Designing a minibinder against a metallo-beta-lactamase superfamily protein

The target is a metallo-beta-lactamase superfamily protein from leotiomyceta.

Target sequence: MVIGGVEYQYAPALYENGWKVRFPPTDDGNGLPATRVEFAALPSSNVMDLDGHHIKFYDAPHGDTDANSFLHLPELGLVVAGDIVYNGDCHQWLGEASTSEKRARWLEALSQIGALNPKTVVPGHTFTPALEANEAIARSMLESTKEYIQRFEEELKKVETKEELFERMQSWQPRWNTVLLIQGCAANIRAK

Starting binder: VRLTREEFGRMARESVRERFRVVEEAEAAGDFASAMDEIRRLDRRIVILFEAERTGADVSGVDL

The predicted pose of the binder on its target:
């Protein structure tokens, strides 16, 4: 799993009371670090060099969380998308993208990635590893991620309860993993 | 006697309501770690039961 907005996910309260509680430190290193790591700002140029390849950093308007970024390696045609892009095999996290404005910003982030015409996109969430990586698969993931958000908005308009919303989304993609869907339905019904 | 598709649907929807309660309680307590086993069980149960409702598949041997 790739976590978009690494600094957000390591925010002191979320780290100490959320992630570290779920994945406590262990002596063999299987858990999270006992001490939260410190972050540095991006380079002022938003570019760094890795083995002769330029990595461009982008602050995204939104992804599945309030803070996201993605990386572009233009010489490879590669985008490392974090949680802006899903692999189309699990219901997406909308617990934080719980307003129409945040969802529109997520769609804008997908458009920014698409405009780079990537040959390969590495998604933030996948439960079924891709057997190959190519341009058609990259486009498919971008379109699948977009379609999910748009469908969620359509179904949200049709229902009164979080249970109804859950059922409509589950019925649409009945074999996709639903672990992230519960809180998204609750949050978006509350925000209506 | 095998369960009907309607009975699977009822069980699925009850499990969805329970799943919402479990998350709400974990949020209020600030303690998802204690709830994670039940969350995983309910998520698996929900997918299996809705599939059984749609297809009529026999789930009698599945640990729900």

Every structure and binding outcome here comes from a computer prediction, and none has been measured in the laboratory.

1. We begin with R40E, in the binder's second helix, and the design is predicted to bind better than the start. R40 has no lasting contact with the target, whereas E40 forms a salt bridge with the target's R22. In the first helix, binder V23 also picks up a contact with target I182. The swap reverses a charge near a target arginine, so the benefit could come from adding an attraction, from removing a repulsion, or from both. We carry E40 forward.

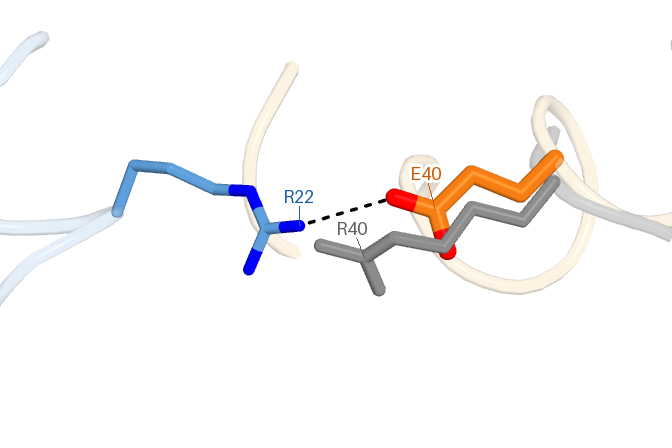
The R40E swap beside target R22, with the old side chain in gray, the new one in orange and target residues in blue. Throughout, dashed lines are the polar contacts of just the one model drawn; the text follows the consensus of the predictions, so the two can differ.

2. Farther along the second helix, F50S brings a large predicted loss against the best design so far. The ring of F50 lies against the target's E167 and Q170. These are polar residues, but their side chains have hydrocarbon stretches that a ring can cover. With serine here, the prediction cannot place the binder on the target with confidence, so we have no new contacts to interpret. Presumably such a small, polar side chain cannot replace the broad surface of the ring. F50 stays.

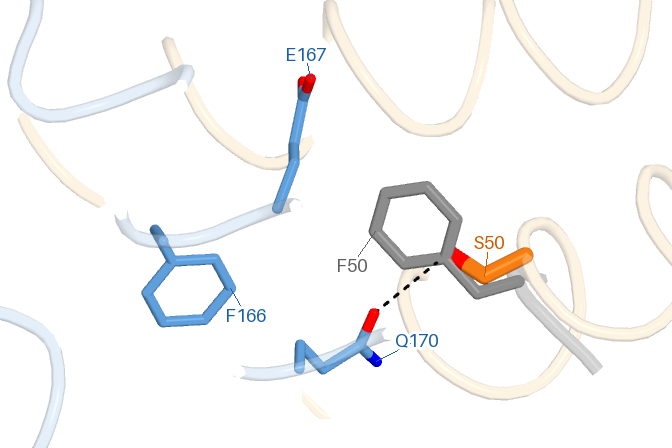
Binder swap F50S, shown with target F166, E167 and Q170.

3. One helical turn on, we have R54K, which ranks far worse. R54 donates a hydrogen bond to target Q170, while K54 only grazes target Q170, S171 and P174. Both residues are positive, so charge alone is evidently not enough. Arginine reaches farther and ends in a broad, flat group with several hydrogen bond donors, and that shape probably suits this edge of the site. We keep R54.

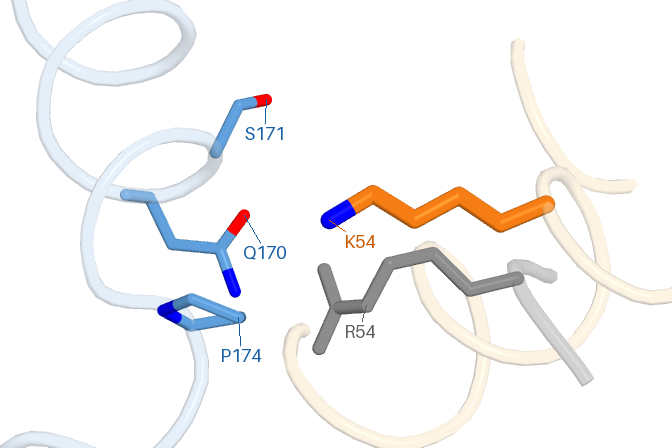
Position 54 of the binder in the R54K swap, with target Q170, S171 and P174.

4. Now to the first helix, where V23M is predicted to bind more tightly. V23 touches the target's I182 and Q183. Methionine keeps both contacts and extends to A186, on the next turn of the same target helix. A likely reading is that valine leaves some room unused, and a longer, flexible nonpolar chain can settle into it. The best design so far now carries E40 and M23.

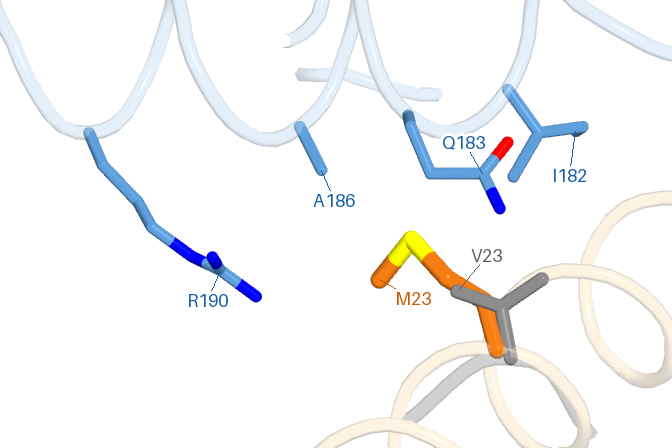
The V23M swap in front of target I182, Q183, A186 and R190.

5. D31N, in the loop between the binder's first two helices, leaves predicted binding about the same. D31 makes no consistent contact with the target, and N31 just brushes target V21. Elsewhere, binder I39 comes into contact with target V179, with no evident benefit. This loop position seems too peripheral for the loss of its negative charge to matter, and the swap is not kept.

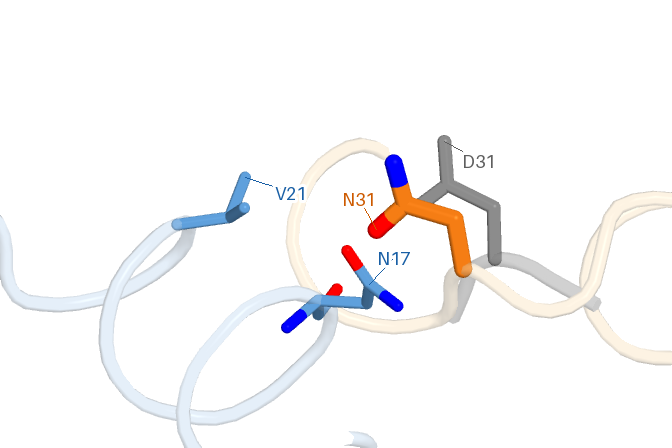
The binder loop swap D31N, with target N17 and V21.

6. With D37N, the same chemical change in the second helix, the design ranks about level with the best so far. D37 has only a glancing contact with target R22, and N37 has none that persists. An acid near an arginine can look useful, but this one appears to contribute little, perhaps because binder E40 already gives R22 a partner. We stay with D37.

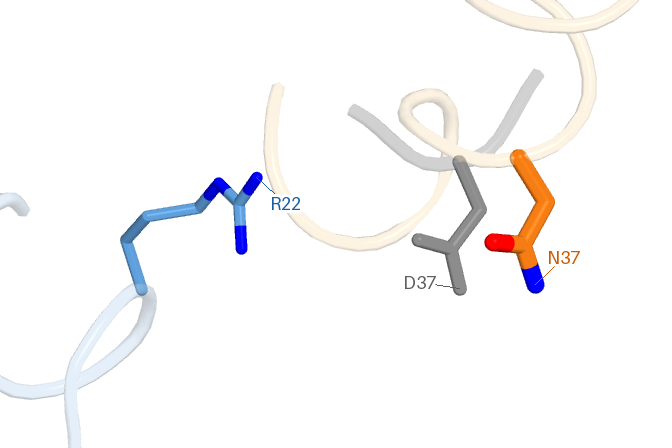
Binder swap D37N and the target's R22.

7. E27D shortens an acidic side chain in the first helix, and predicted binding hardly moves. In the best design so far, E27 forms a salt bridge with target R190. Aspartate, one carbon shorter, loses that bridge and only skims target Q183. Binder E53 also ends up near target E167, bringing two negative charges together. Neither change shows in the outcome, which suggests that the bridge is dispensable, as salt bridges exposed to water often are. The swap is set aside.

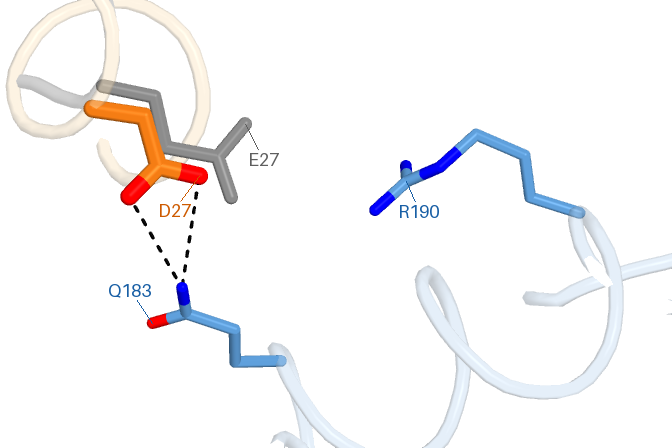
The E27D swap alongside target Q183 and R190.

8. Next comes V16I, also in the first helix, and it is predicted to bind far more weakly. V16 rests against target F166. Isoleucine keeps that contact and adds one with target E163, while binder D43, on the other helix, loses touch with target V179. One extra carbon is a small change for so large an effect. It may be that valine already fills this space and anything bulkier shifts the binder, though the contacts do not establish that. V16 remains.

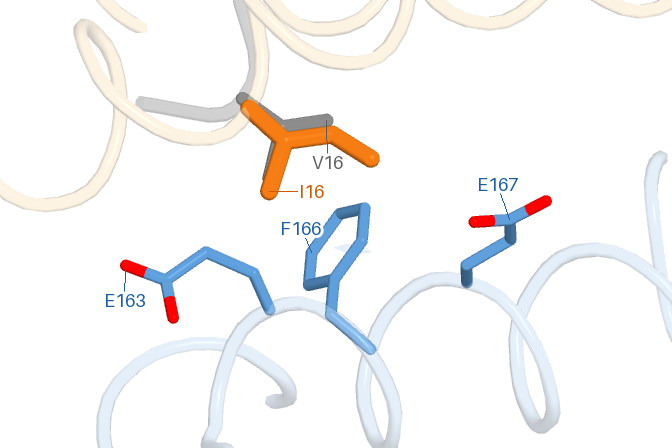
Binder swap V16I, with target E163, F166 and E167.

9. Back in the second helix, M36I gives neither a predicted gain nor a predicted loss. M36 lies against target R22, and the shorter, branched isoleucine scarcely reaches it. Close contact at this spot therefore seems to add little, at least when one nonpolar side chain replaces another. We leave M36 in place.

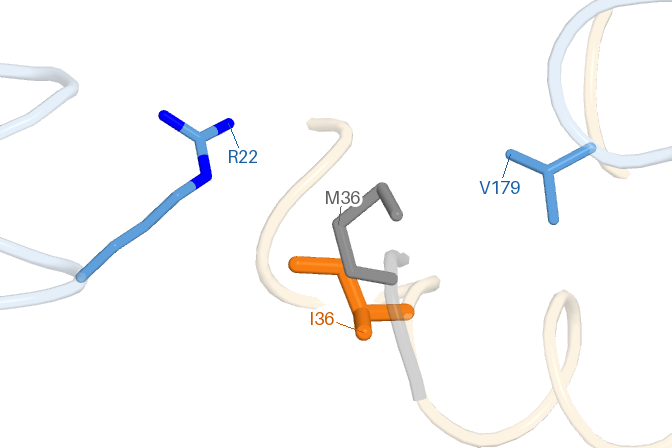
The M36I swap near target R22 and V179.

10. F32Y adds a hydroxyl to a ring early in the second helix, and the design ranks about the same. Either ring makes only faint contact with target Q183. More happens elsewhere: binder F50 trades target E167 for F166, and binder R54 gains contact with target R175. Binder M23 loses target I182, and binder R19 loses its hydrogen bond to the backbone of target V179. These shifts may offset one another or may simply be minor. The hydroxyl finds no clear partner, and F32 is retained.

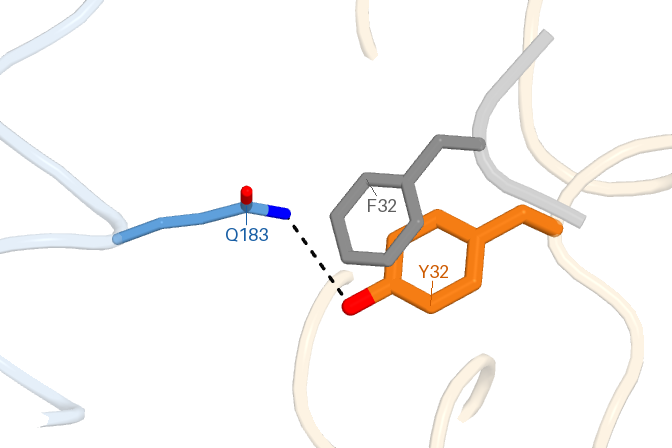
Binder swap F32Y next to target Q183.

11. In the first helix, R19A yields a predicted gain. R19 hydrogen bonds to the backbone of target V179 and leans on target I182. Alanine gives up the hydrogen bond but still touches I182. Meanwhile, the second helix engages more fully: binder I39 meets target V179, and binder D43 both contacts and hydrogen bonds to target N177. The inference is that the long, charged arginine was in the way, and removing it lets its neighbours fit the target. A19 joins E40 and M23 in the best design so far.

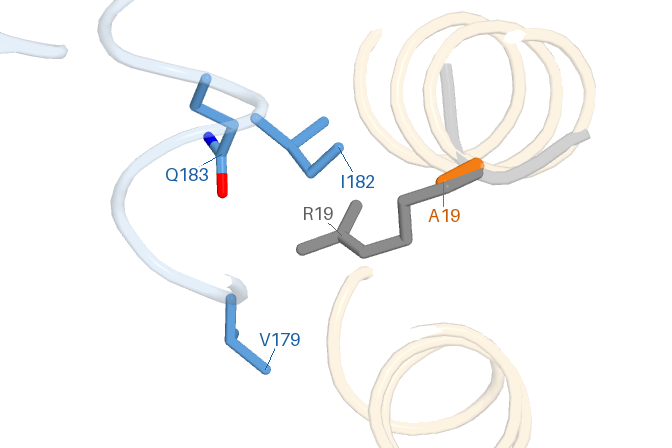
The R19A swap, with target V179, I182 and Q183.

12. We return to position 40 with E40A, and predicted binding is essentially unchanged. The salt bridge to target R22 disappears, leaving A40 in slight contact with target V179, and binder A33 loses its contact with target V21. This helps us interpret the first design. If alanine does about as well as glutamate, the earlier gain probably owed more to removing an arginine near R22 than to making the bridge, although the binder has changed at two other positions since then. E40 is kept.

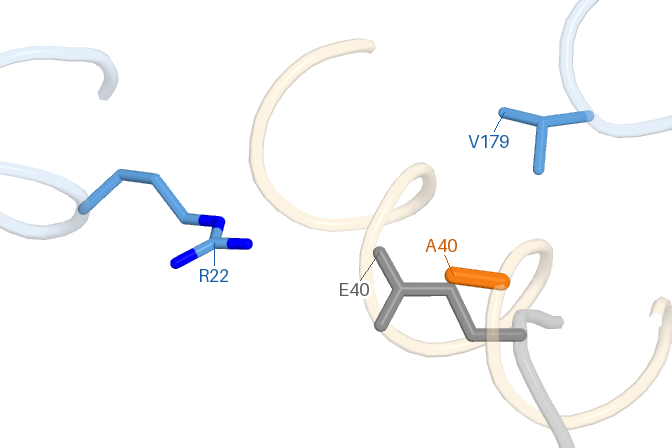
Binder swap E40A, shown with target R22 and V179.

13. D43V, in the middle of the second helix, is predicted to bind worse. D43 hydrogen bonds to target N177 and to both the side chain and backbone of T178, and it also touches V179. Valine sits against T178 and V179, but its side chain cannot form hydrogen bonds. Binder I39 gains contact with target I182, and binder R54 loses its bond to target Q170. Here a target loop runs into the start of a helix, a place where backbone NH groups are typically free and welcome a carboxylate. Nonpolar contact seems a poor substitute, so D43 stays.

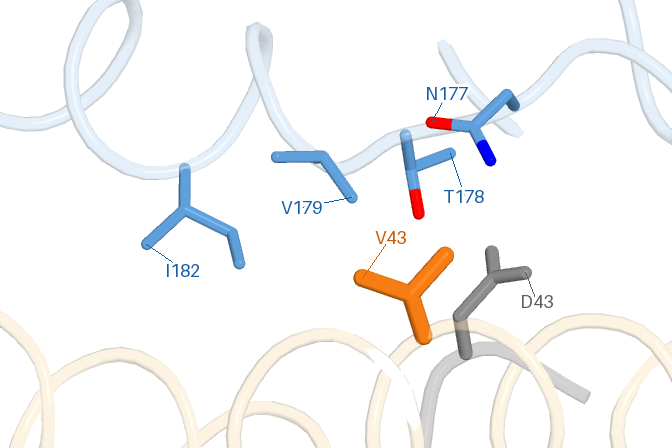
The D43V swap among target N177, T178, V179 and I182.

14. At position 19 we now try A19K, and the predicted loss is large. Like alanine, lysine touches target I182, and it adds hydrogen bonds to the side chain and backbone of target T178. However, binder D43 loses its hydrogen bond to target N177. Both arginine and lysine thus bond to the target from this position, yet both fare worse than alanine. A long, positive side chain probably crowds the region where D43 docks, at a cost its own bonds do not repay. We hold on to A19.

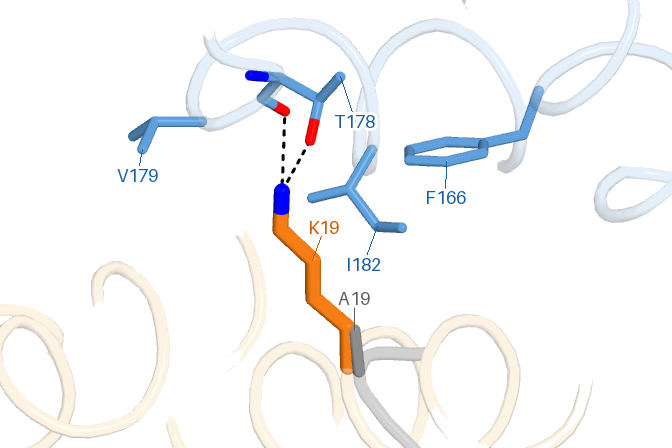
Binder swap A19K, with target F166, T178, V179 and I182.

15. R13K, near the start of the first helix, ranks about even with the best design so far. R13 forms a salt bridge with target E167, whereas K13 simply lies against it. Binder F50 loses contact with E167, binder E53 no longer sits close to that like charge, and binder R54 loses its hydrogen bond to target Q170. Lysine is tolerated here, unlike at position 54. And since the Q170 bond can go without a net penalty, that bond alone may not explain the outcome of R54K. The swap is not adopted.

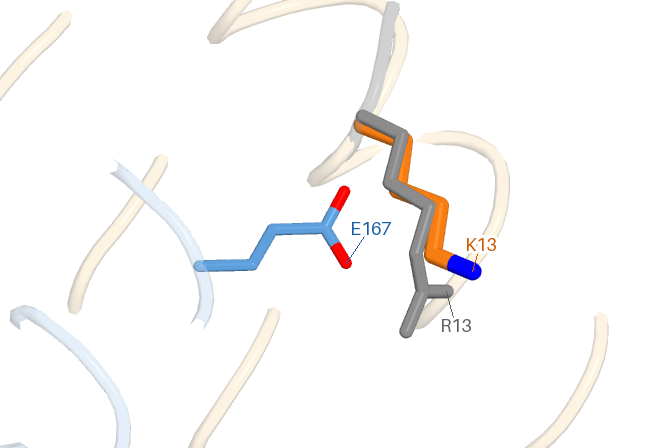
The R13K swap facing target E167.

The best design overall combines R19A, V23M and R40E. It is predicted to bind far better than the start, and its interface is modelled with confidence.

Final binder: VRLTREEFGRMARESVREAFRVMEEAEAAGDFASAMDEIERLDRRIVILFEAERTGADVSGVDL

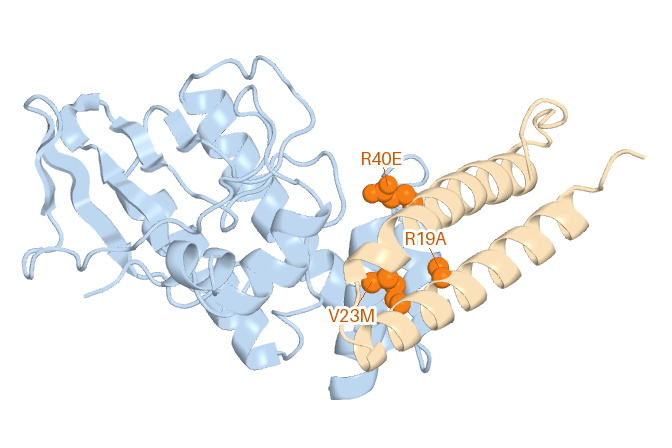
The whole final complex, with the target in pale blue, the binder in pale orange and the side chains that differ from the start as orange spheres.

So what does this target want? The predictions favor a closely fitted nonpolar face on the binder's first helix: valine at 16 against target F166, a small alanine at 19 against I182, and methionine at 23 over I182 and Q183. Binder F20 spans target K162, E163, F166, I182, C185 and A186, and binder I46 also meets F166. Both look central, though neither was varied.

On the second helix, the predictions favor aspartate at 43 to hydrogen bond with target N177 and T178, a large ring at 50 against E167 and Q170, and arginine at 54 by Q170 and P174. Position 40, near target R22, does about equally well with glutamate or alanine. Binder positions 13, 27, 31, 32, 36 and 37 each tolerate the one conservative swap tried.

The choices to avoid, by these predictions, are extra bulk at 16, a long positive side chain at 19, arginine at 40, a nonpolar replacement at 43, a small polar residue at 50 and lysine at 54. Throughout, predicted binding seems to depend more on how well side chains fit together than on any single salt bridge.